The target was the lysozyme inhibitor LprI-like N-terminal domain-containing protein from Mannheimia.

Target sequence: MKKYALLIMLPAMATAEVNYSSTFIKCRSNESNNVDLANCISEETNRQEKRLNKVYNQYLKTLSPNHSKAFKEAQRAWIKYKDLSVKAAAMEYEGGSLAGISSSYKYMDMTIEKADEIEKLLKEANSR

Starting nanobody, numbered sequentially along its chain: QVQLVETGGGLVQAGGSLRLSCATSGFTFDLYGMGWYRQAPGKERELVASISDDGSTNYADSVKGRFTISRDNAKNTISLEMNSLKPDDTAVYYCNINYPGSPFLLNWGQGTQVTVSS

All structures and binding effects described here were inferred by computation rather than observed.

Note on D30->Q/L31->K in the binder: predicted binding fell sharply from that of the starting design, the first reference. In CDR1, D30 had made a salt bridge with target R76 and a hydrogen bond to Y56, while L31 had nestled against target Y56, Q75, R76 and I79. The mutant could not be placed reliably, but losing an acid and adding a positive charge near R76 plausibly both hurt.

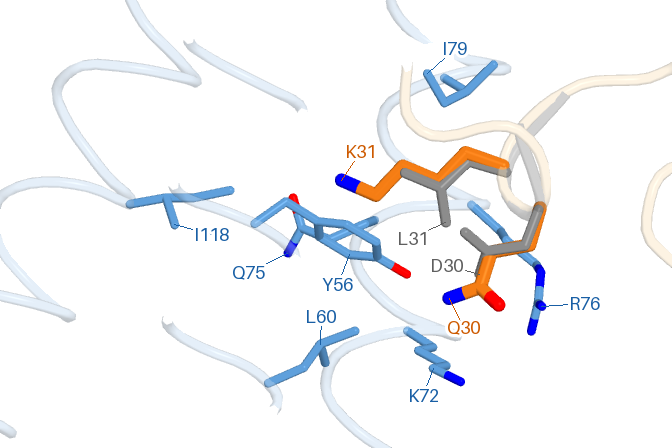
D30->Q/L31->K near target Y56, R76 and I79, with old side chains gray, new ones orange and target residues blue. Throughout, dashed lines are the polar contacts of just the one model drawn; the discussion ignores those that don't recur across predictions.

When D30->E/L31->D/P100->F was applied to the binder, binding was predicted to drop steeply. Its position on the target was uncertain. Glutamate kept the charge at 30, but aspartate probably suited L31's largely nonpolar surroundings poorly. P100, in CDR3, had only grazed target D83.

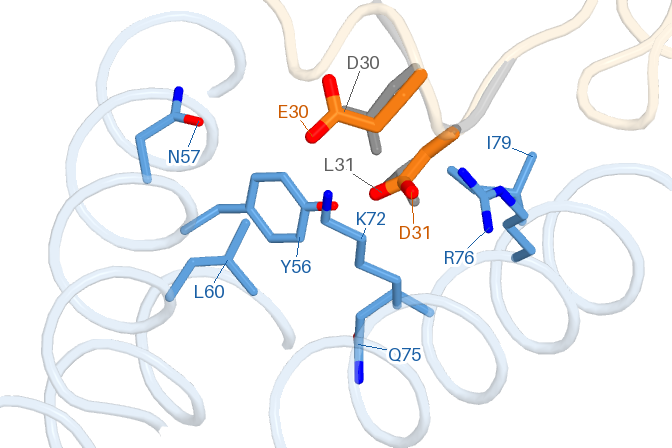
D30->E/L31->D overlaid on the reference pose, near target Y56, K72, R76 and I79.

Binding verdict, P100->F/S102->I in the binder: predicted to be much worse. No dependable pose emerged. S102 had hydrogen-bonded to target D83, which an isoleucine side chain cannot do, and replacing proline may also have reshaped CDR3.

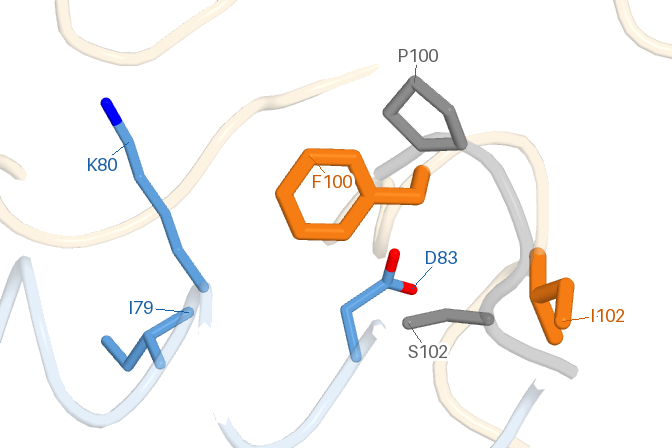
P100->F/S102->I beside target I79, K80 and D83.

Note on L31->F/Y32->R/Y99->E: predicted binding went down. Binder Y32 had hydrogen-bonded to target E49, K82 and Y107, and Y99 had rested against target I79, K80 and D83. With the mutant's placement unresolved, one could only suspect that the new glutamate repelled D83, or that phenylalanine crowded the leucine's site.

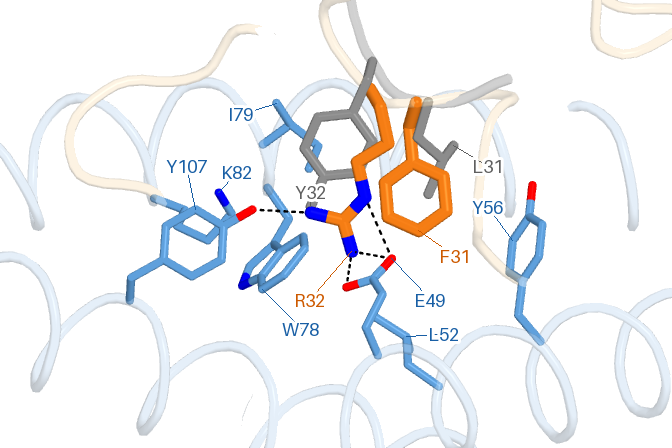
L31->F/Y32->R among target E49, Y56, I79, K82 and Y107.

With T28->S/L31->S applied to the binder, binding was expected to fall a long way. T28 had leaned on target L52, N53 and Y56, next to L31's patch. The model found no convincing arrangement, but both serines removed nonpolar surface, suggesting that CDR1 needed some bulk here.

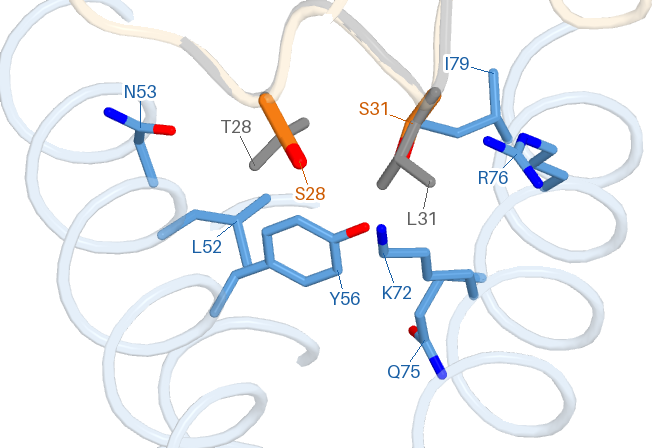
T28->S/L31->S overlaid on the reference pose, near target L52, N53, Y56 and I79.

Binding verdict, L31->R/Y32->F in the binder: far weaker in the prediction. The pose was again unreliable. Arginine brought a positive charge to a position neighboring target R76, while phenylalanine lacked Y32's hydrogen-bonding hydroxyl. Their effects could not be separated.

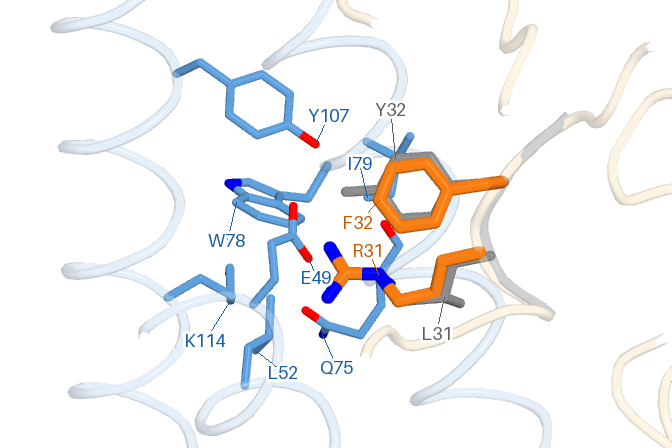
L31->R/Y32->F overlaid on the reference pose, near target E49, Q75, I79 and Y107.

Note on G26->Y/L105->I: modelled binding declined greatly. Binder G26 had skimmed target E49, K50 and N53, and L105 had lain against target Y107. No trustworthy complex was obtained. Tyrosine may have been too large for the glycine's site, or unable to adopt its backbone shape.

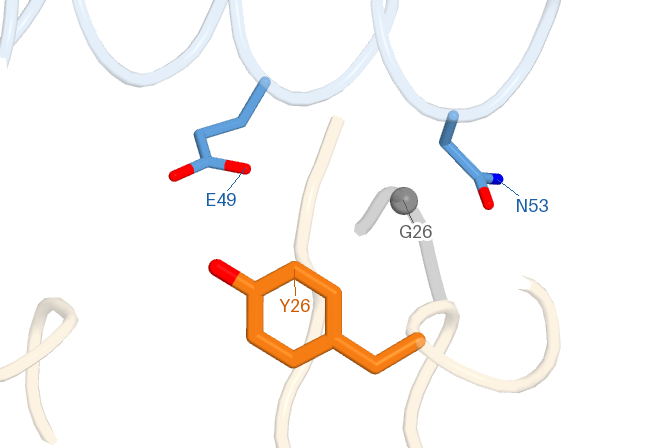
G26->Y overlaid on the reference pose, beside target E49 and N53.

When Y32->H/L105->N was applied to the binder, binding was predicted to rise, and this mutant became the reference. H32 kept contact with target I79 but lost the tyrosine's hydrogen bonds to E49, K82 and Y107. N105 had no lasting contact, while binder F104 now settled against target Y107, which L105 had covered. Those hydrogen bonds thus appeared dispensable. The new aromatic contact may have supplied the gain, though neither edit could be credited alone.

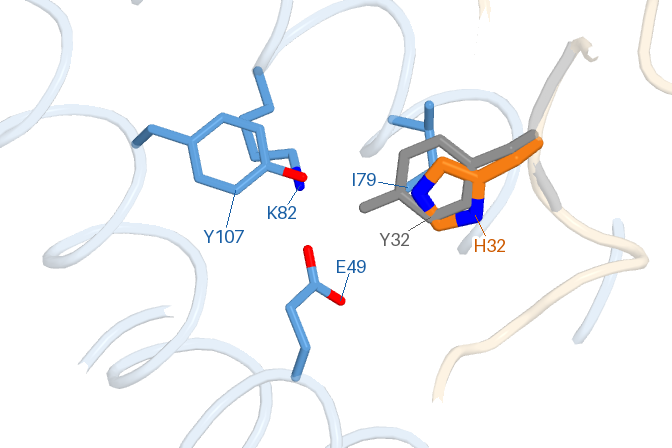
Y32->H among target E49, I79, K82 and Y107.

Binding verdict, Y99->L/P100->E/P103->N in the binder: greatly improved in the prediction, so these edits were carried into a new reference. Y99 had touched target I79, D83 and Y107, hydrogen-bonding to the last; L99 kept only D83. Where P100 had brushed target D83, E100 hydrogen-bonded to it through the backbone. N103 made no persistent contact, but binder S102 gained target V86, and binder L106 gained target E49. Proline has no backbone NH to donate, so removing the prolines may have let CDR3 close around D83. Nothing showed that glutamate's charge helped.

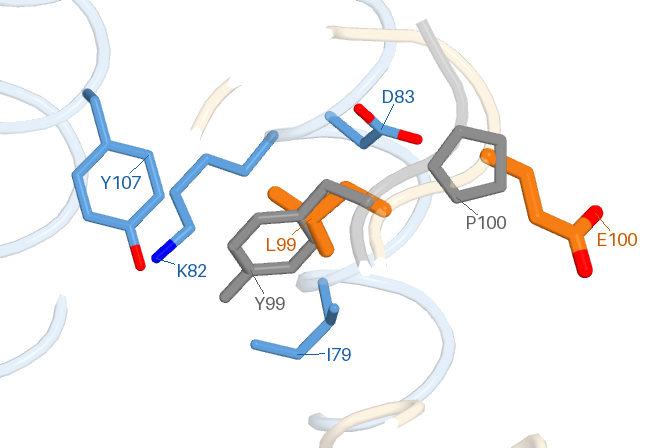
Y99->L/P100->E near target I79, K82, D83 and Y107.

Note on D30->E/L99->Y: predicted binding went down markedly. Binder E30 kept the hydrogen bond to target Y56, but traded D30's salt bridge and backbone hydrogen bond with R76 for a salt bridge with K72. Y99 added contact with target Y107, yet binder S102 left target V86. The longer acid seemed a poorer match for R76, and the larger ring may have displaced CDR3.

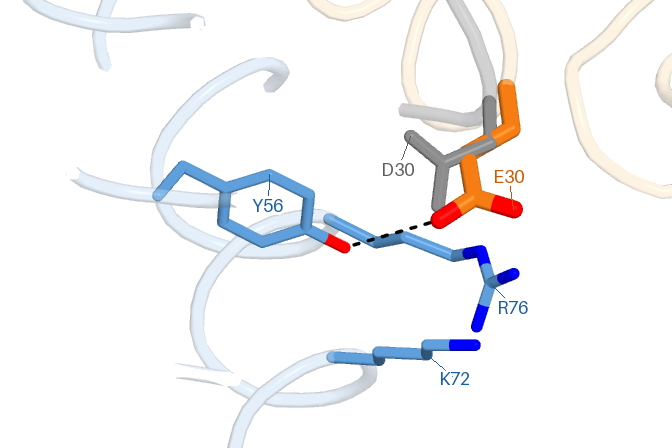
D30->E beside target Y56, K72 and R76.

With H32->Y/S102->F/F104->P applied to the binder, computed binding dropped heavily. The mutant had no well-defined pose. Binder S102 had hydrogen-bonded to target D83 through both backbone and side chain while touching V86 and K87, a setting probably too tight for phenylalanine. Proline removed the ring that had met target S104 and Y107, and restoring the tyrosine at binder position 32 did not rescue the combination.

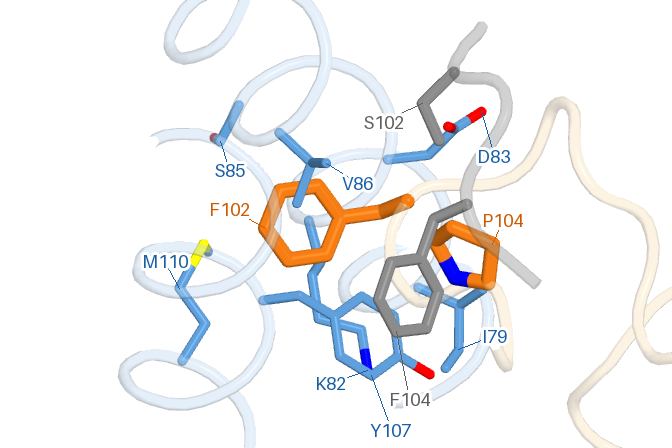
S102->F/F104->P overlaid on the reference pose, near target D83, V86 and Y107.

Binding verdict, S102->K/F104->W in the binder: predicted to worsen. Although lysine could in principle pair with target D83, K102 held none of the serine's contacts. W104 lost target Y107 and only skimmed target S104, and binder L31 slipped off target I79. The larger side chains apparently disturbed the fit beyond CDR3.

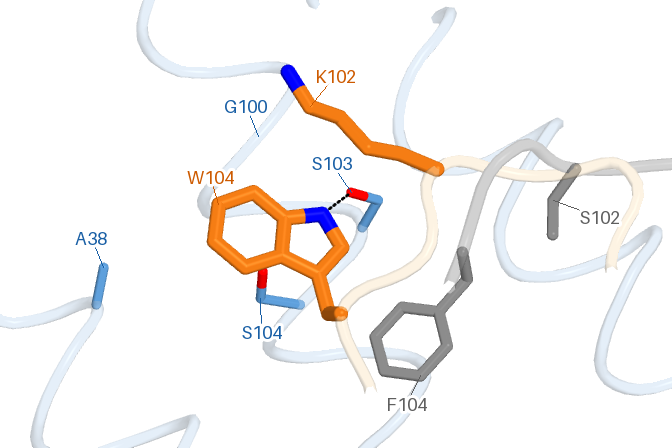
S102->K/F104->W near target G100, S103 and S104, with the reference overlaid on the mutant's pose.

Note on D30->E/L106->I: modelled binding decreased. Binder E30 again kept target Y56 and switched from R76 to K72, and binder D53, in CDR2, lost its packing against R76. Whereas L106 had rested on target E49, I106 made only glancing contact with E49 and Y107. The repeated switch suggested that the acid's length mattered as well as its charge.

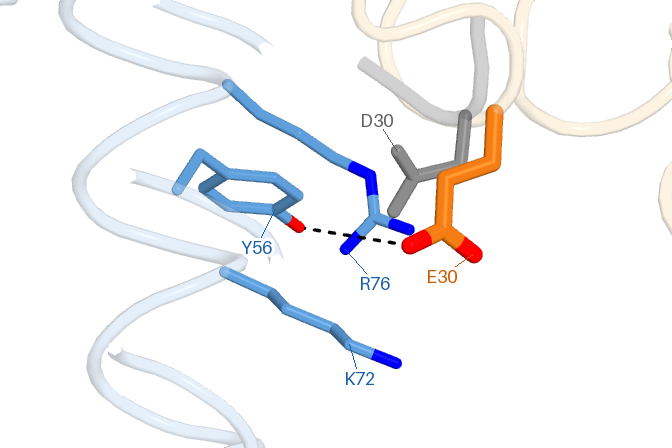
D30->E with target Y56, K72 and R76.

When F27->Y/L31->I/G101->S was applied to the binder, binding was predicted to weaken severely. F27 had lain against target E49, L31 against Y56, Q75 and I79, and G101's backbone had hydrogen-bonded to target D83. The mutant's placement was doubtful, and the old contacts did not explain so large a loss from such modest edits.

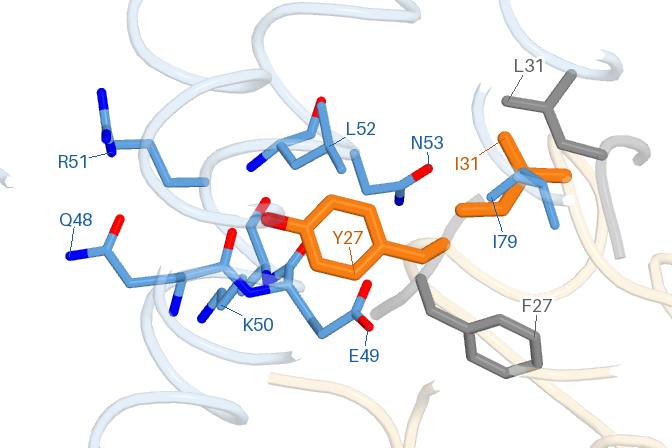
F27->Y/L31->I overlaid on the reference pose, near target E49, L52, N53 and I79.

Binding verdict, D30->G/L106->F in the binder: much poorer by prediction. No reliable pose was found. Glycine removed the side chain that had engaged target Y56 and R76, and phenylalanine may have been too bulky beside target E49.

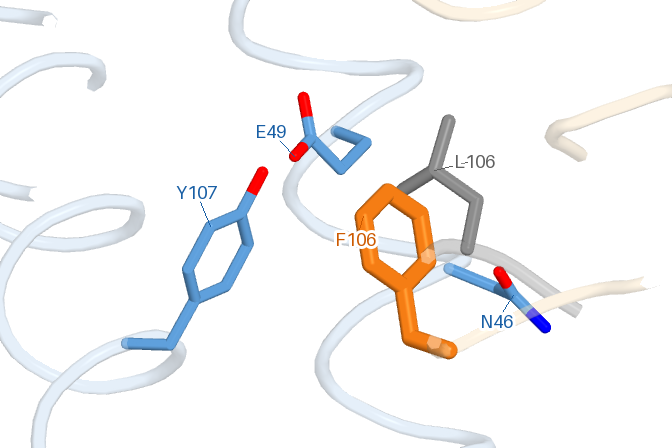
L106->F overlaid on the reference pose, near target N46, E49 and Y107.

The best design overall carried Y32->H/Y99->L/P100->E/P103->N/L105->N. It was predicted to bind far better than the start, with a confidently modelled interface.

Final sequence: QVQLVETGGGLVQAGGSLRLSCATSGFTFDLHGMGWYRQAPGKERELVASISDDGSTNYADSVKGRFTISRDNAKNTISLEMNSLKPDDTAVYYCNINLEGSNFNLNWGQGTQVTVSS

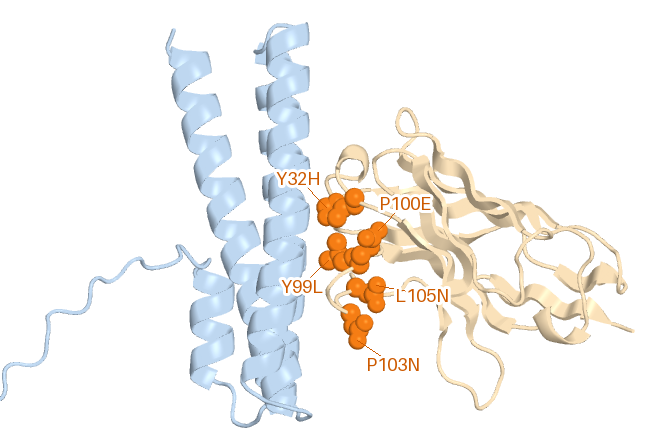
The final complex, with the target pale blue, the binder pale orange and side chains differing from the start as orange spheres.

The predictions favored two main attachments to this helical surface. In the first, binder D30 and D53 supplied short acids for target R76, while T28, L31 and H32 covered the patch around target L52, Y56 and I79. In the second, binder positions 100 to 102 offered backbone hydrogen bonds to target D83, supported by leucine at 99 and a small hydroxyl-bearing serine at 102. Beside these, binder F104 laid a ring against target Y107, and binder F27 and L106 rested on target E49.

The predictions disfavored lengthening or removing the binder's acid at 30, replacing leucine at 31 or 106, putting bulk at 26 or 102, and exchanging F104 for proline or tryptophan. They also leaned toward a CDR3 without prolines at 100 and 103. Because every mutant combined edits, these preferences remained inferences from groups of changes.